A lysine, long and positively charged, juts from a helix among acidic neighbours on the target, a short-chain dehydrogenase from Bacillota, or possibly one domain of it. The binder is a 125-residue nanobody, numbered sequentially along its chain. Every structure here, and every gain or loss in binding, is computed rather than measured.

Target sequence: MEKNVLNTDLTGKVAVVTGASGTLCSIFAKALARAGAKVALLGRNMDKLKELADEIEAEGGIAKGYTCNVMNKANCLQVAEDVLADLGLREQN

Starting nanobody: QVQLQESGGGLVQAGGSLRLSCAASGGTFSDLEMGWFRQAPGKEREFVAASDSSNGRTYYADSVRGRFTISRDNAKNTVYLEMNSLKPEDTAVYYCAADRGFFPKRNVPENYRFWGQGTQVTVSS

In silico complex, binder last:
């Protein structure tokens, strides 16, 4: 359970948002980035993921987009490895 | 892990043409965001061109727009940079770069995880 999505500090955390090009999930992605999380944006619509990542970076957040079919296990496993390497192991400063 | 190997560099006369190749291995080529960067002696590495994996969009630095073309051959796991109307200012080491995800800014070298060794392009006047 996330401790407090209304008033929490997620600095040093990585958040994975599936369906990130959707309206509701894009709102969640921005909120997580504003809380300090590095956000992995997973979805099928690259143009919408790019727009969302641009918005997050304009506010000073960290986001990276991944095209992903969440019903494809091999794709999900590769994206998980990529997220770990890109956002989980990368020095923040 | 993804490995990249550039080829096709060399010496060419101003106004001439050259095609660089970058062969990728160790991953799924159709998922790779691909880019070309270059670095002249004493200068910072600069963006040249990029190609999106999913929609085929291409991006170019203003200094090369209309002269250079990035393209892909999925059957050969290779990305190309066709360079036309070459100028002495194009002299640099050209690097191929790749990543499986994308940041919004394709012209930032730190957004690419995998890099080739580089190939020298020298344009004589």
């Amino acid at each position: 359970m996330e401790k407090n999505v209304l008033n929490t500090d997620l600095t040093g955390k990585v958040a994975v948002v599936t369906g990130a090009s959707g309206t509701l999930c894009s709102i969640f992605a921005k909120a997580l980035a504003r809380a300090g999380a590095k956000v992995a944006l997973l979805g099928r619509n690259m143009d919408k993921l790019k727009e969302l990542a641009d918005e997050i970076e304009a506010e000073g957040g960290i986001a990276k987009g991944y095209t992903c079919n969440v019903m494809n296990k091999a794709n999900c496993l590769q994206v998980a490895e990529d997220v770990l390497a890109d956002l989980g192991l990368r020095e923040q400063n | 892990q993804v490995q990249l190997q550039e080829s096709g560099g060399g010496l060419v006369q101003a106004g001439g043409s050259l095609r660089l190749s970058c062969a990728a291995s160790g991953g799924t080529f159709s998922d790779l965001e691909m880019g070309w960067f270059r670095q002249a002696p004493g200068k910072e590495r600069e963006f040249v061109a990029a190609s999106d994996s999913s929609n085929g969009r291409t991006y170019y630095a203003d200094s090369v727009r209309g002269r250079f073309t990035i393209s892909r051959d999925n059957a050969k796991n290779t990305v190309y940079l066709e360079m036309n109307s070459l100028k002495p200012e194009d002299t640099a080491v050209y690097y191929c770069a790749a990543d499986r995800g994308f940041f919004p800014k394709r012209n930032v070298p730190e957004n690419y995880r995998f890099w080739g060794q580089g190939t020298q392009v020298t344009v004589s006047s």

Each trial edits the current lead, which is replaced only when a variant improves on it.

## Trial 1

Does F102Y, in CDR3, improve or worsen binding? It greatly improves predicted binding and becomes the current lead. The starting nanobody has no reliable placement. Now Y102 rests against target K50, A53 and D54, hydrogen-bonds to D54, and pairs backbone to backbone with target G65. The added hydroxyl plausibly helps anchor the loop.

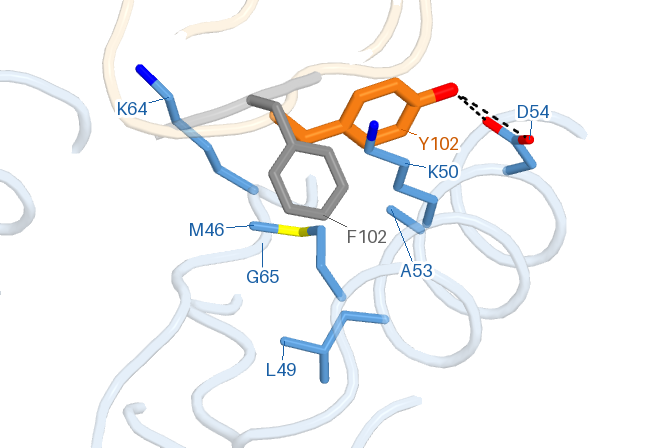
F102Y, with the old side chain gray and the new one orange, near target K50, A53, D54 and G65 in blue. The close-ups each come from a single predicted structure, whose polar contacts are dashed; the text counts only contacts that most of the models share.

## Trial 2

Does S54V/D99N improve affinity? No, predicted affinity drops. In CDR2, valine trades serine's hydrogen bond to target D47 for packing against target M46. In CDR3, asparagine removes a like-charge pairing with target D86 but forfeits the salt bridge to target K64. Either lost bond could be responsible.

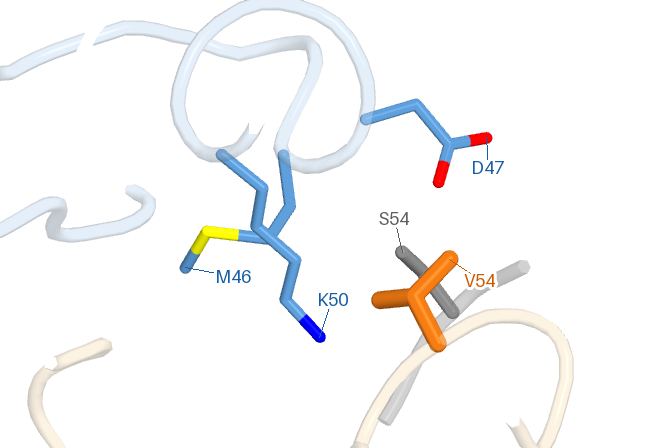
S54V near target M46, D47 and K50.

## Trial 3

How does D99T look for binding? Poor; modelled binding deteriorates sharply. The salt bridge to target K64 becomes a hydrogen bond. Binder R100 gains contacts, but binder E33 and S53 lose bonds to target K50, and binder S54 switches from target D47 to K50. In this background, the rearrangement apparently costs more than it returns.

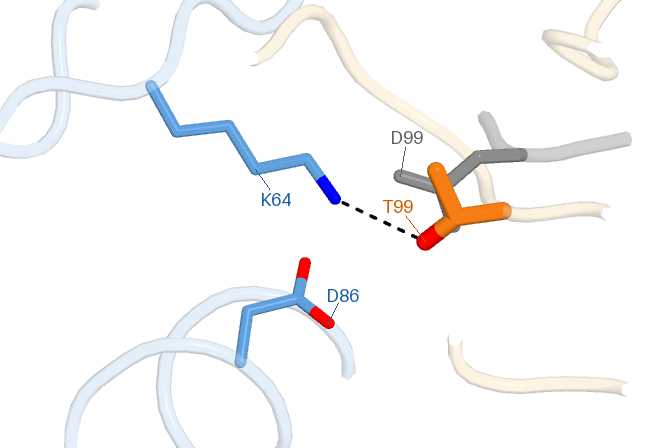
D99T near target K64 and D86.

## Trial 4

Could E33V/S53E weaken the interaction? Yes, it is predicted to weaken it severely, leaving no dependable docking. E33 in CDR1 loses its salt bridge to target K50, and S53 in CDR2 its hydrogen bond to the same lysine. The two effects cannot be separated.

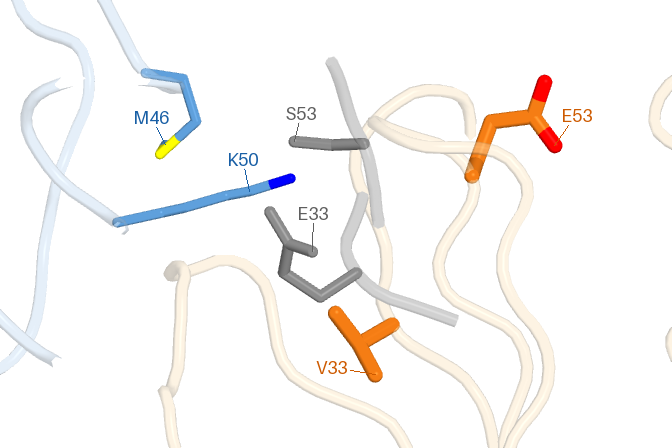
E33V/S53E near target M46 and K50.

## Trial 5

Would the Y102F/F103Y variant lose grip on the target? Yes, its grip is expected to loosen. F102 keeps the backbone bond to target G65 but, lacking a hydroxyl, leaves target D54 and settles against M46 and L49. Beside it, Y103 loses phenylalanine's contact with target L87. Bonds from CDR1 and CDR2 also change, so the cause is uncertain.

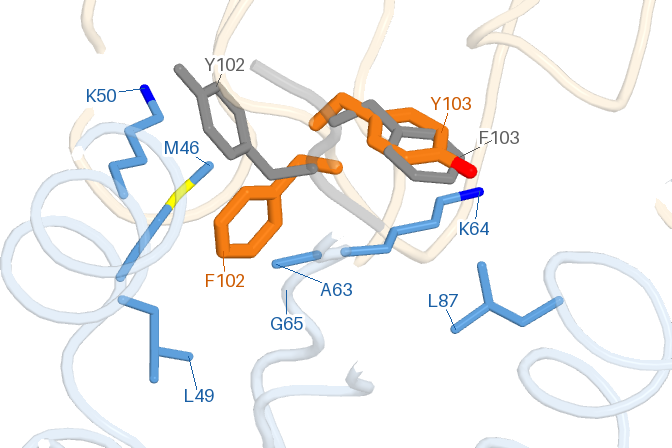
Y102F/F103Y near target M46, L49, G65 and L87.

## Trial 6

True or false: would F103V/P104G boost affinity? False; predicted affinity falls steeply, and the binder's placement becomes uncertain. In the current lead, F103 lies against target A63, K64 and L87, and P104 against target A53, D54 and E57. Smaller residues offer less surface, and glycine may slacken CDR3.

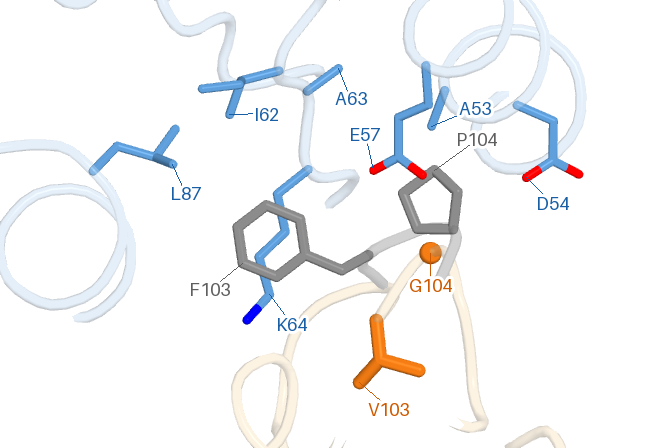
F103V/P104G near target A53, E57, K64 and L87.

## Trial 7

Does Y102S improve or worsen binding? It greatly worsens predicted binding, with no trustworthy complex emerging. Serine keeps a hydroxyl, but probably cannot match tyrosine's reach to target D54 or its ring's packing against target K50 and A53.

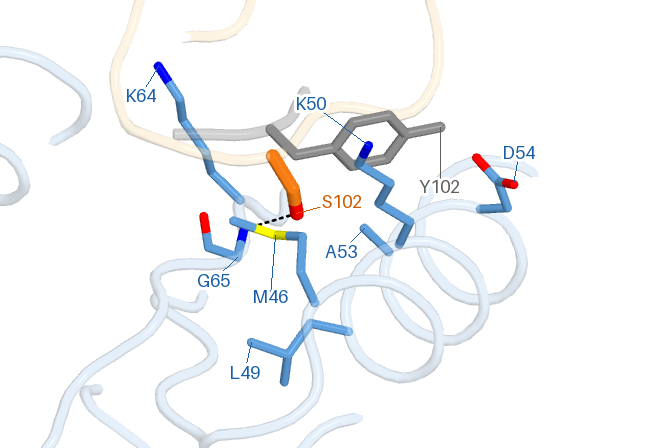
Y102S near target K50, A53 and D54.

## Trial 8

Does G101D/Y102F raise affinity? No, computed affinity drops sharply, and no clear binding mode remains. G101 only grazes target K64, G65 and Y66, so aspartate might crowd that strand. The simultaneous loss of the Y102 hydroxyl, a partner for target D54, prevents blaming either edit alone.

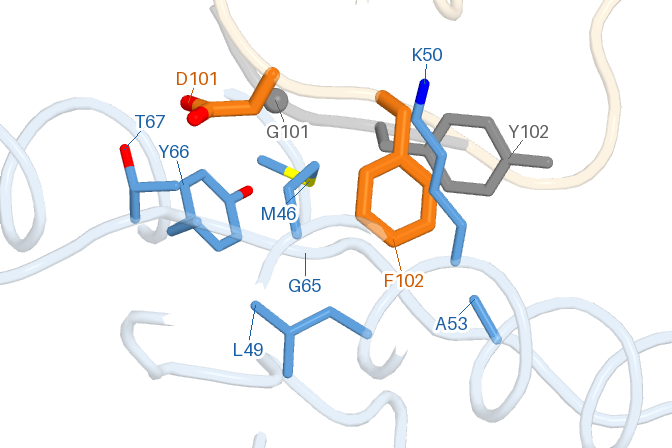
G101D/Y102F near target K50, G65 and Y66.

## Trial 9

How does D52E/F103D look for binding? Promising: predicted binding improves, and both edits join the current lead. In CDR2, the longer E52 retains the salt bridge to target K50, while binder S53 adds a backbone hydrogen bond to that lysine. D103 gives up target A63 and L87 but stays against K64, whose positive charge may suit an acid. Neither edit can take sole credit.

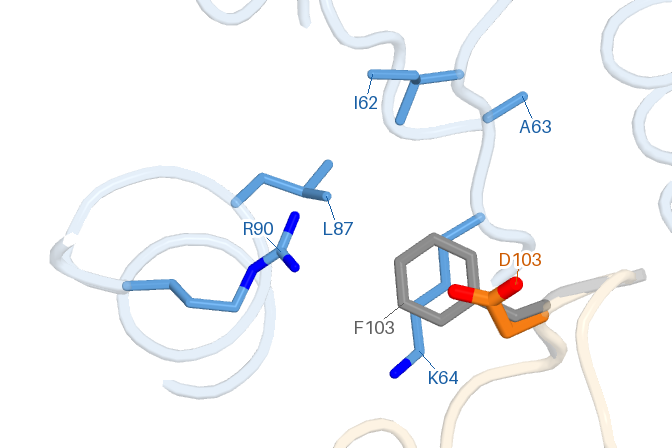
F103D near target A63, K64 and L87.

## Trial 10

Could S53R weaken the interaction? Yes, it is predicted to. Arginine reaches target M46 and hydrogen-bonds to target T67, but keeps only the backbone bond of serine's two bonds to target K50. Binder S54 also loses its bond to target D47. A positive charge beside the lysine may be unwelcome.

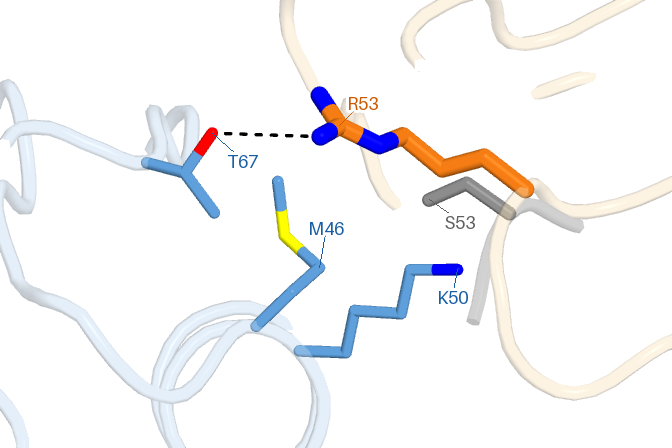
S53R near target M46, K50 and T67.

## Trial 11

Would the Y102F/P104G variant lose grip? Yes, its modelled grip loosens drastically, and it cannot be placed reliably. The edits remove both the hydroxyl that bonds to target D54 and the rigid proline resting on the same helix. Either loss could unsettle CDR3.

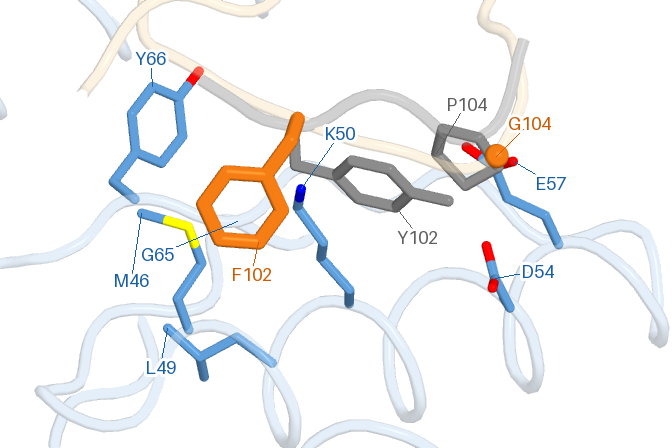
Y102F/P104G near target K50, D54 and E57.

## Trial 12

True or false: would N55D/P104A boost affinity? False; predicted affinity goes far down. N55 in CDR2 only brushes target D47 and K50, whereas aspartate forms a salt bridge with K50 but sits near the like-charged D47. Alanine loses proline's contact with target A53. Binder D103 also approaches target E57, and binder E33, S53 and S54 each lose a bond. Repulsion and a looser loop may both contribute.

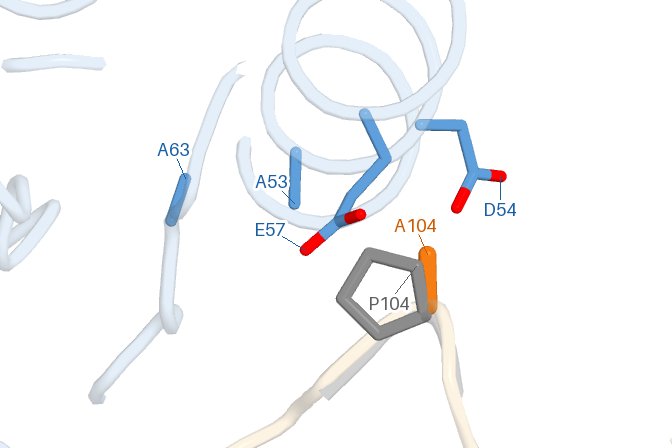
P104A near target A53, D54 and E57.

## Trial 13

Does N55E/D99T improve or worsen binding? It improves predicted binding, and both edits enter the current lead. E55 skims target K50 and no longer touches D47. T99 replaces the salt bridge to target K64 with a hydrogen bond and removes the charge near target D86. Binder R100 gains a backbone bond to K64 and packing against target D82.

The bonds lost with D99T alone are lost again here, so the contacts do not readily explain the reversal. The acids now at binder positions 52, 55 and 103 may change the balance.

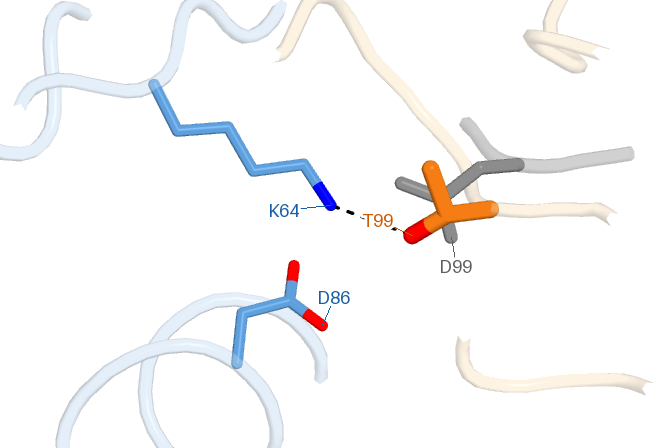
D99T beside target K64 and D86.

## Trial 14

Does the reversion T99D improve affinity? No, computed affinity drops. The salt bridge to target K64 returns, but so does the like charge near target D86, and binder R100 loses both new contacts. This single edit shows that the predictions prefer threonine in this background.

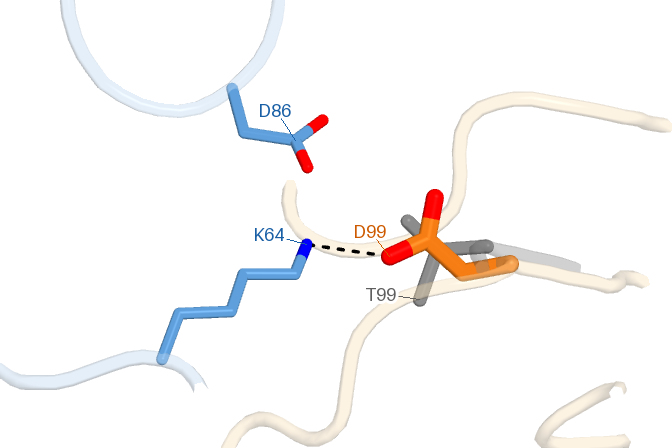
T99D near target K64 and D86.

## Trial 15

How does S53R/N111L look for binding? Poor; predicted binding deteriorates badly. R53 again reaches target M46 and T67, now losing the backbone bond to target K50. In CDR3, L111 makes a backbone bond to target K64, which asparagine only grazes, while binder T99 and R100 lose their bonds to it. Disturbing both lysines may explain the drop.

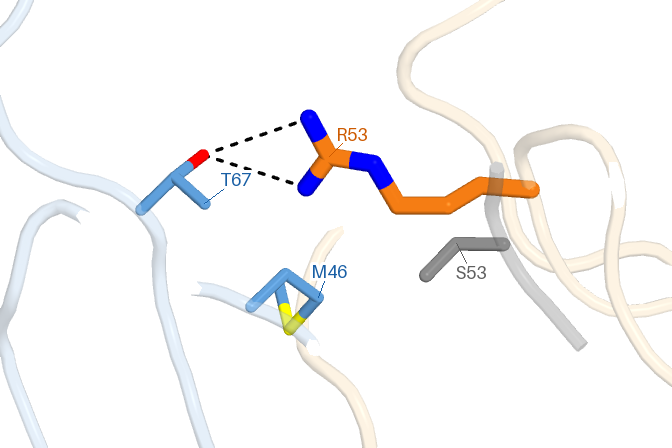
S53R near target M46 and T67.

## Trial 16

Could G56F/R106S weaken the interaction? Yes, the predicted weakening is large. G56 in CDR2 lightly touches target K50, as R106 in CDR3 does target D54, and neither replacement holds a lasting contact. Binder S53 loses its backbone bond to K50, while binder S54 gains a bond there. These modest changes leave the size of the loss unexplained.

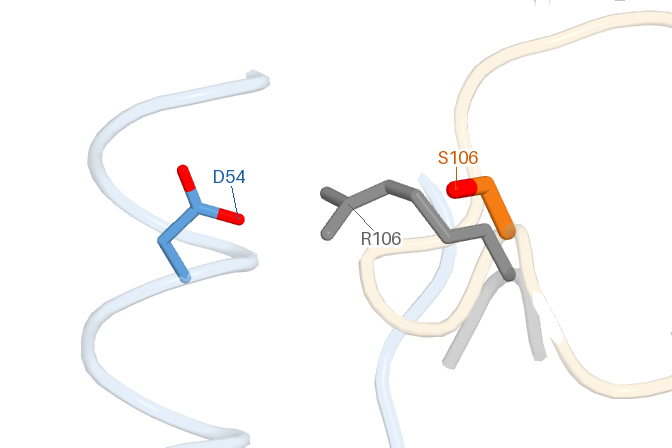
R106S near target D54.

## What the predictions favor

The best design comes from trial 13. It carries D52E/N55E/D99T/F102Y/F103D and is predicted to bind far better than the start, through a confidently modelled interface.

Final nanobody: QVQLQESGGGLVQAGGSLRLSCAASGGTFSDLEMGWFRQAPGKEREFVAASESSEGRTYYADSVRGRFTISRDNAKNTVYLEMNSLKPEDTAVYYCAATRGYDPKRNVPENYRFWGQGTQVTVSS

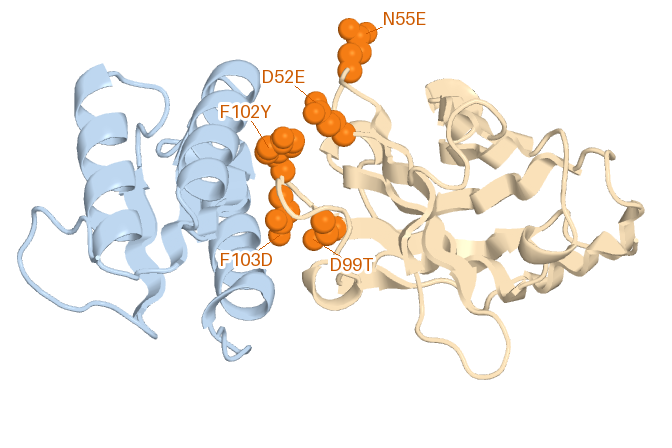
The final complex, with the target pale blue, the binder pale orange and side chains that differ from the start as orange spheres.

The predictions favor tyrosine at binder position 102, with a ring to lie along the target helix and a hydroxyl for target D54. They also favor acidic or small polar partners for the target's two lysines: E52 and S53 for K50, and T99 and D103 for K64, although threonine helps only alongside the other edits. Basic binder residues meet the target's acids, with R57 bridging to D54, R100 and R113 bridging to D82, and K105 lying against E57.

The predictions disfavor arginine at binder position 53 and phenylalanine or serine at 102. Binder G101 and P104 seem worth keeping, though they are only ever replaced together with another edit. Added acids appear best placed near the target's lysines and clear of its D47, E57 and D86.